# Single swaps in a minibinder against a Clostridium PPC domain-containing protein

Target sequence: MIYSELKLGRTFGIRFEHGKDFMTELEEFCRVNNIKQGYVPFFSGDFSEINIVGTCGKMENPQAPMLNSPAYFENVETFGCGTIAYDKETGKILPHFHISIGSRLNSATAHTSHFISGKVQFLIEMVFVEVLSPSMERITDENVFNLKLLDFI

Starting binder, 74 residues: GEKKRITVQGHSVLITQLGDNEFRFAFEIDGKDYDWIYYAPVIIKLSEISLAKLEKVGAIAIKTNALVDEIFYN

The site centred on the target strand carrying A71, Y72, F73 and E74. The binder's fourth strand paired with it through backbone hydrogen bonds, while the binder's helix lay across target Y72, N51, I116 and V53 and reached the loop around P65.

All structures and outcomes were computed by modelling, and none was measured in an experiment. Each round compared one binder swap with the parent sequence, the best design up to that point.

## Round 1: V57I

Binder V57, in the helix, packed against target Y72. The predicted effect of isoleucine was neutral, and the parent was kept. I57 touched the same ring, so its extra carbon apparently added little.

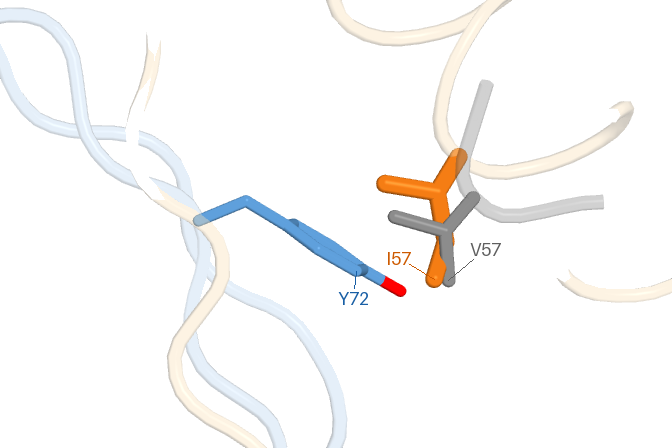
V57I beside target Y72, with the old side chain gray, the new one orange and target residues blue. These views use one predicted model apiece and draw its polar contacts as dashes; the text goes by what most predictions agree on, which may be fewer bonds.

## Round 2: Y39F

Binder Y39, in the pairing strand, touched target A71, F73 and H111 and bonded to Y72 backbone to backbone. Phenylalanine had a positive predicted effect and entered the parent sequence. F39 kept all of this except the H111 contact. The tyrosine hydroxyl had made no hydrogen bond to the target, and removing it probably suited the nonpolar patch.

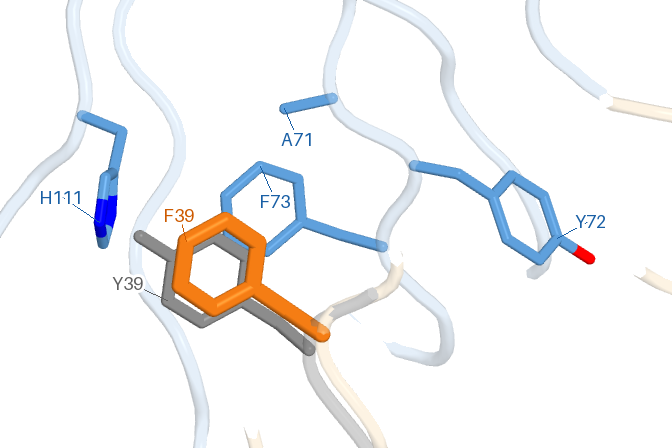
Y39F with target A71, Y72, F73 and H111.

## Round 3: F72Y

Binder F72, late in the helix, rested on target V53, L67 and H114. With tyrosine the predicted effect was negative, and the swap was dropped. The new residue hydrogen-bonded to H114 but left V53, suggesting that a polar bond did not repay the lost hydrophobic packing.

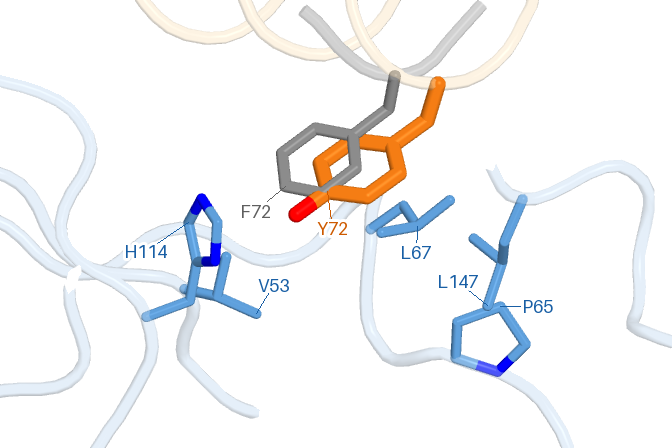
F72Y among target V53, P65, L67, H114 and L147.

## Round 4: K53L

Binder K53 formed a salt bridge from the helix to target E74. The predicted effect of leucine was negative, so lysine stayed. L53 found no lasting partner, and binder V57 lost target Y72. Removing the charge pair probably loosened this part of the helix from the target.

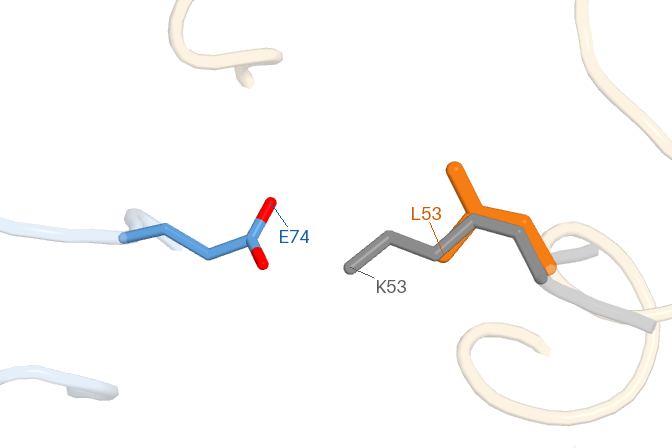
K53L near target E74.

## Round 5: Y73N

Binder Y73, at the helix end, touched target A64, P65 and L67 and hydrogen-bonded to the P65 backbone. Asparagine gave a negative predicted effect and was not kept. N73 no longer engaged the loop, and binder Y38 stopped packing on target E74. Either loss may have mattered in this parent.

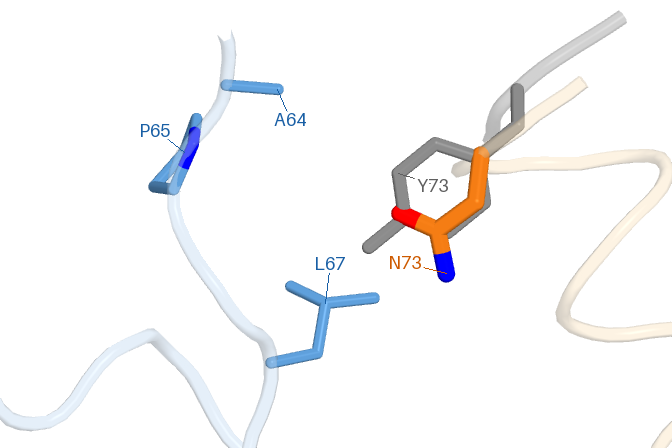
Y73N beside target A64, P65 and L67.

## Round 6: W36L

Binder W36, in the pairing strand, lay against target P70 and Y72. The predicted effect of leucine was large and positive, and it joined F39 in the parent sequence. L36 kept both partners, while binder T64 gained target P70 and binder I37 lost target A71. A smaller, nonaromatic side chain plausibly let the binder settle better around P70.

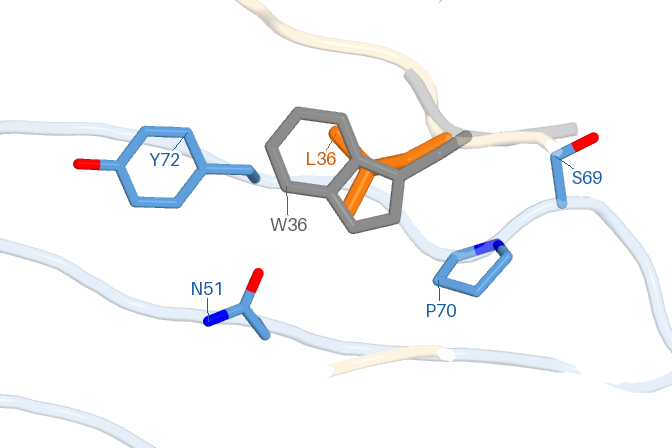
W36L with target N51, S69, P70 and Y72.

## Round 7: Y38W

Binder Y38, on the same strand, packed on target Y72 and E74 and hydrogen-bonded to E74. Tryptophan was neutral in the prediction, leaving the parent unchanged. W38 stopped packing on E74 but kept the bond and the Y72 contact. Another ring with a hydrogen-bond donor seemed able to do the same job.

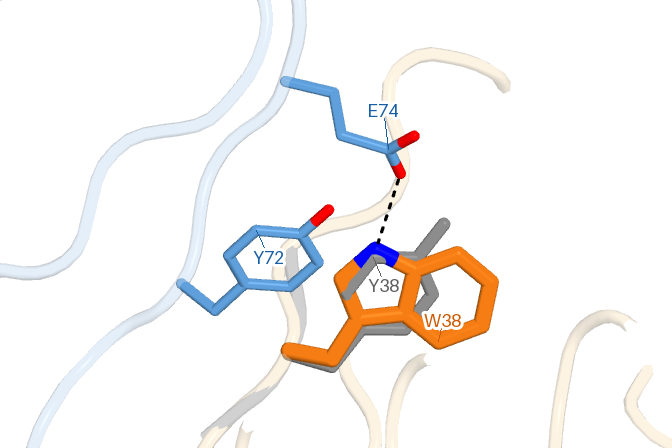
Y38W with target Y72 and E74.

## Round 8: Y38M

Methionine next replaced binder Y38, the ring that bridged target Y72 and E74. A large negative effect was predicted, and tyrosine stayed. M38 touched target P70 and Y72 but not E74, the binder shifted, and binder Y73 lost its bond to target P65. Unlike tyrosine and tryptophan, methionine has neither a ring nor a donor, which probably left the strand poorly anchored.

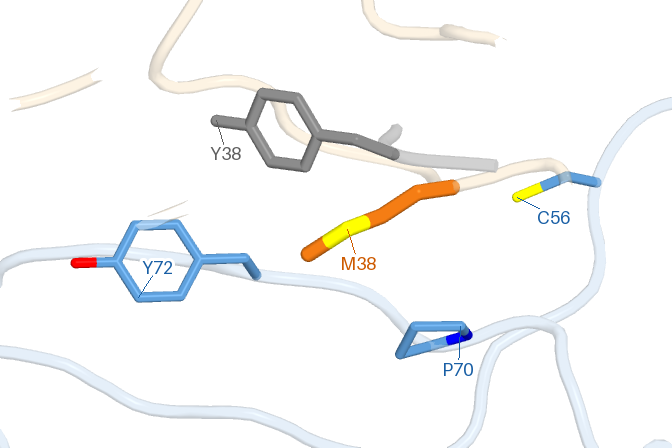
Y38M with target C56, P70 and Y72, the old binder laid onto the new pose.

## Round 9: L36F

Binder L36, packed on target P70 and Y72, became phenylalanine. The predicted effect was strongly negative, so leucine remained. F36 reached the same partners, but binder D35 and I37 lost target S69, and binder Y38 stopped packing on target E74. Both aromatics had fared far worse than leucine, suggesting too little room for a rigid ring.

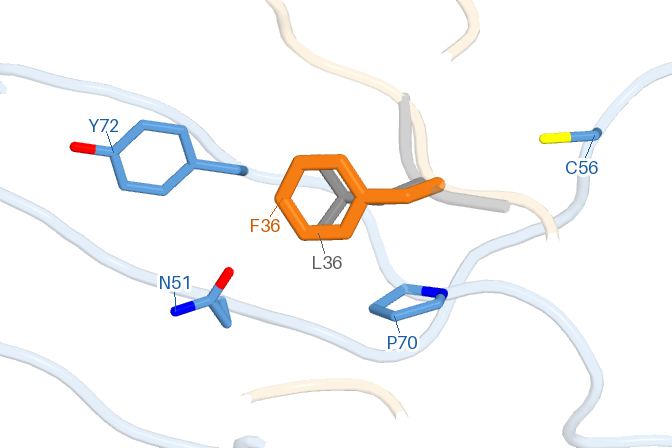
L36F with target N51, C56, P70 and Y72.

## Round 10: Y73N

This swap was repeated in the parent carrying L36, where binder Y73 touched target A64 and L67 and bonded to the P65 backbone. This time the predicted effect was neutral, and the parent stood. N73 again made no stable contact, but nothing was lost elsewhere. The improved strand may have made the helix end less important.

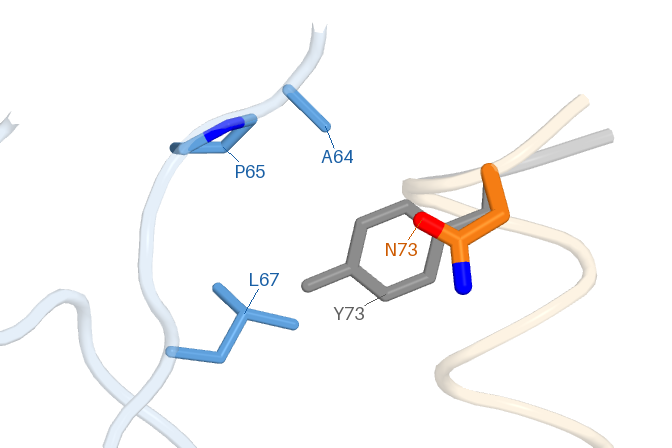
Y73N beside target A64, P65 and L67.

## Round 11: K56D

Binder K56, in the helix, formed a salt bridge with target E49. For aspartate the predicted effect was negative, and it was discarded. D56 had no steady partner, binder I37 moved from target S69 to C56, and binder Y73 lost target A64 and P65. These wider changes may have mattered more than the broken bridge itself.

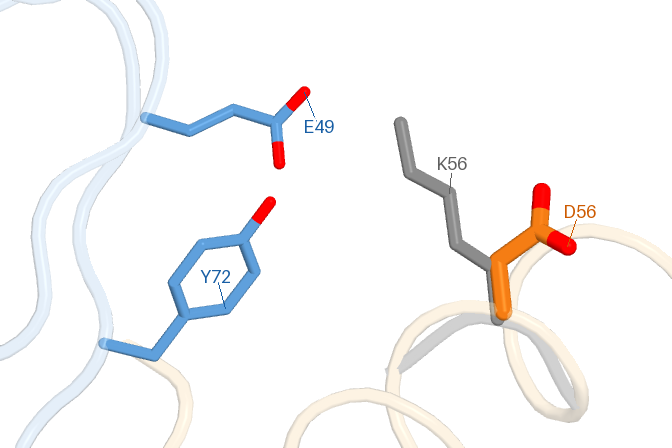
K56D near target E49 and Y72.

## Round 12: F39I

Binder F39 covered target A71 and F73 and bonded to the Y72 backbone. Isoleucine had no clear predicted effect, so phenylalanine stayed. I39 gave up A71 but retained the rest. The position seemed to favor a purely nonpolar side chain without requiring a ring.

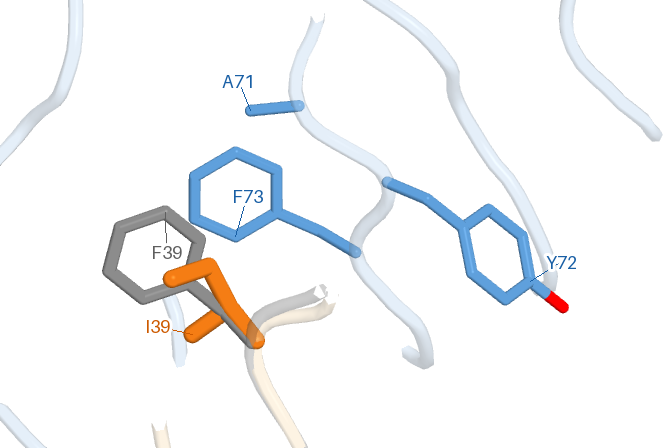
F39I with target A71, Y72 and F73.

## Round 13: I43P

Binder I43, in a loop, only grazed target L105. Proline's predicted effect was neutral, and it was not adopted. P43 did pack on L105, but this peripheral contact apparently counted for little.

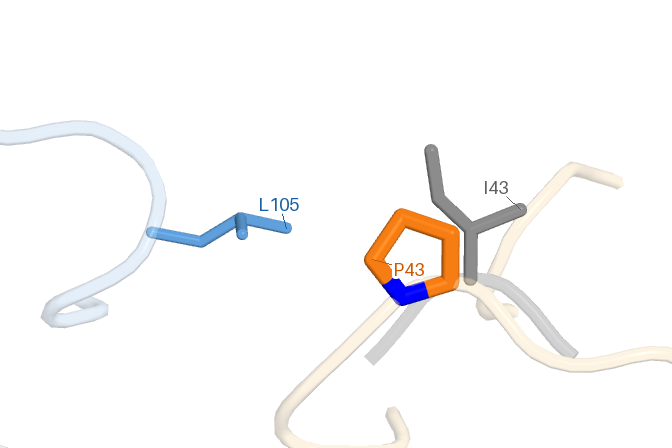
I43P beside target L105.

## Round 14: I37T

Binder I37 touched target S69 and made backbone hydrogen bonds to P70 and Y72. The prediction for threonine was neutral, and the parent was retained. T37 lost S69 but kept the bonds, suggesting that this position contributed mainly through its backbone. Both residues are β-branched and suit a strand.

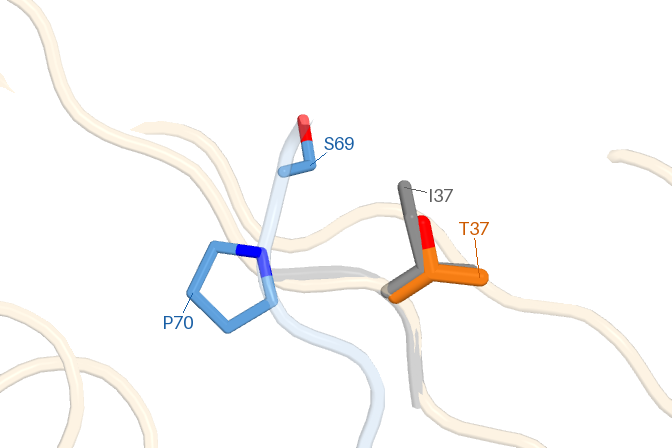
I37T with target S69 and P70.

## Round 15: N74Y

Binder N74, the terminal residue, made a backbone hydrogen bond to target K148. Tyrosine produced a negative predicted effect and was set aside. The Y74 backbone bonded instead to target H96, H98 and H114, and the residue packed on L147. However, binder F72 lost target V53, L67 and H114, so the new contacts probably came at the cost of a more useful anchor.

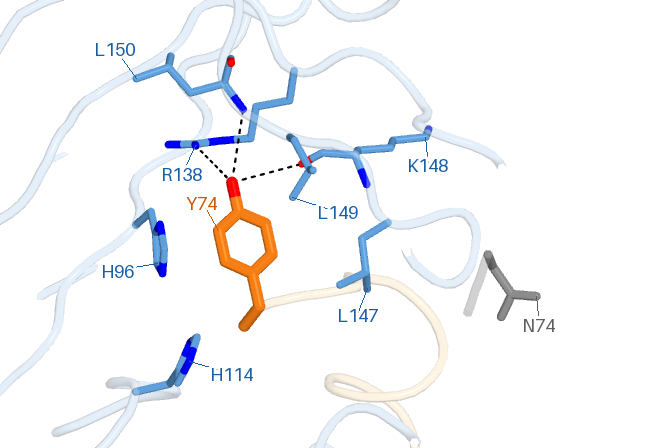
N74Y with target H96, H114, R138 and L147 to L150, the old binder laid onto the new pose.

## Round 16: N21E

Binder N21, in a loop, rested against target L105. Glutamate's predicted effect was large and negative, so asparagine was kept. The variant could not be placed on the target with confidence. A charge beside leucine may have been unfavorable, but no reliable contacts were available to explain the result.

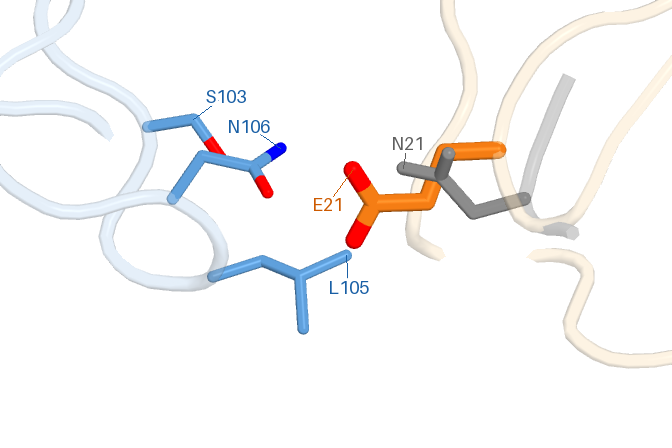
N21E near target S103, L105 and N106, the variant laid onto the earlier pose.

## Round 17: K56E

Binder K56, the salt-bridge partner of target E49, was changed to glutamate. The predicted effect was neutral, and lysine remained. E56 sat near the like charges of target E49 and E74, so the bridge appeared dispensable. Charge alone could not explain why aspartate had fared worse, though its lower helix propensity might.

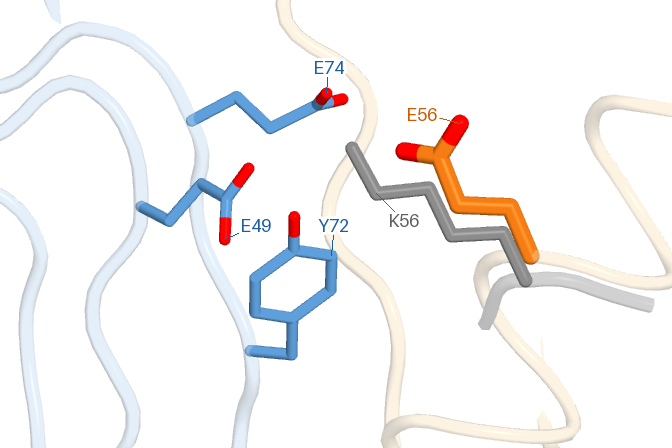
K56E near target E49, Y72 and E74.

## Round 18: Y73H

Binder Y73, against target A64, L67 and the P65 backbone, became histidine. The swap was neutral in the prediction and was not carried forward. H73 kept the P65 bond and the L67 contact. Since asparagine had also been tolerated in this parent, the position probably carried little of the interface.

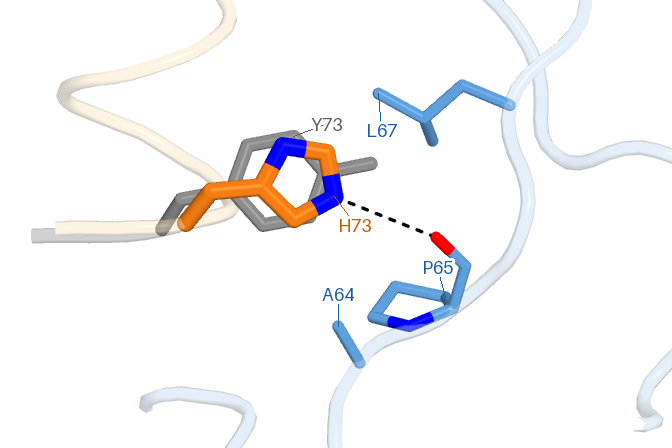
Y73H beside target A64, P65 and L67.

## The best design

The best design carried Y39F and W36L. Its predicted interface was confident, and the combined predicted effect relative to the start was large and positive.

Final sequence: GEKKRITVQGHSVLITQLGDNEFRFAFEIDGKDYDLIYFAPVIIKLSEISLAKLEKVGAIAIKTNALVDEIFYN

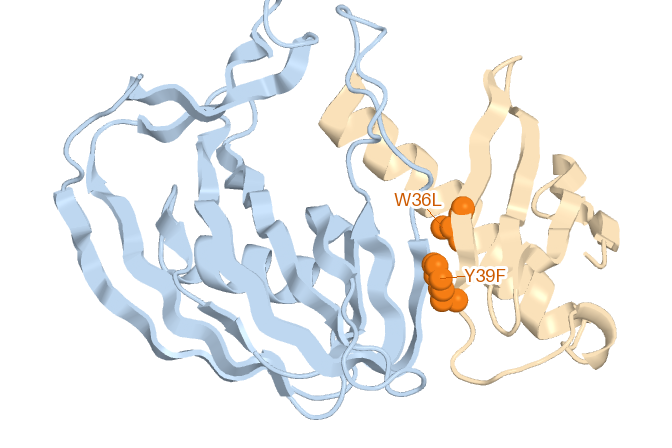
The final complex, with the target pale blue, the binder pale orange and the changed side chains as orange spheres.

## What the predictions favored at this target

The predictions favored a binder strand paired with the backbone of target P70 and Y72. On that strand, position 36 did best with leucine rather than an aromatic against target P70 and Y72. Position 38 favored a ring able to donate a hydrogen bond to target E74, and position 39 a nonpolar side chain, phenylalanine or isoleucine, against target F73.

In the helix, the predictions favored lysine at 53, facing target E74, and phenylalanine at 72, on target V53, L67 and H114. Binder positions 37, 43 and 57 tolerated the swaps tried, as did 73 once L36 was present.

Beyond aromatics at 36, the binder changes to avoid were methionine at 38, glutamate at 21, leucine at 53, aspartate at 56, a hydroxyl on the ring at 39 or 72, and a terminal tyrosine that displaced F72.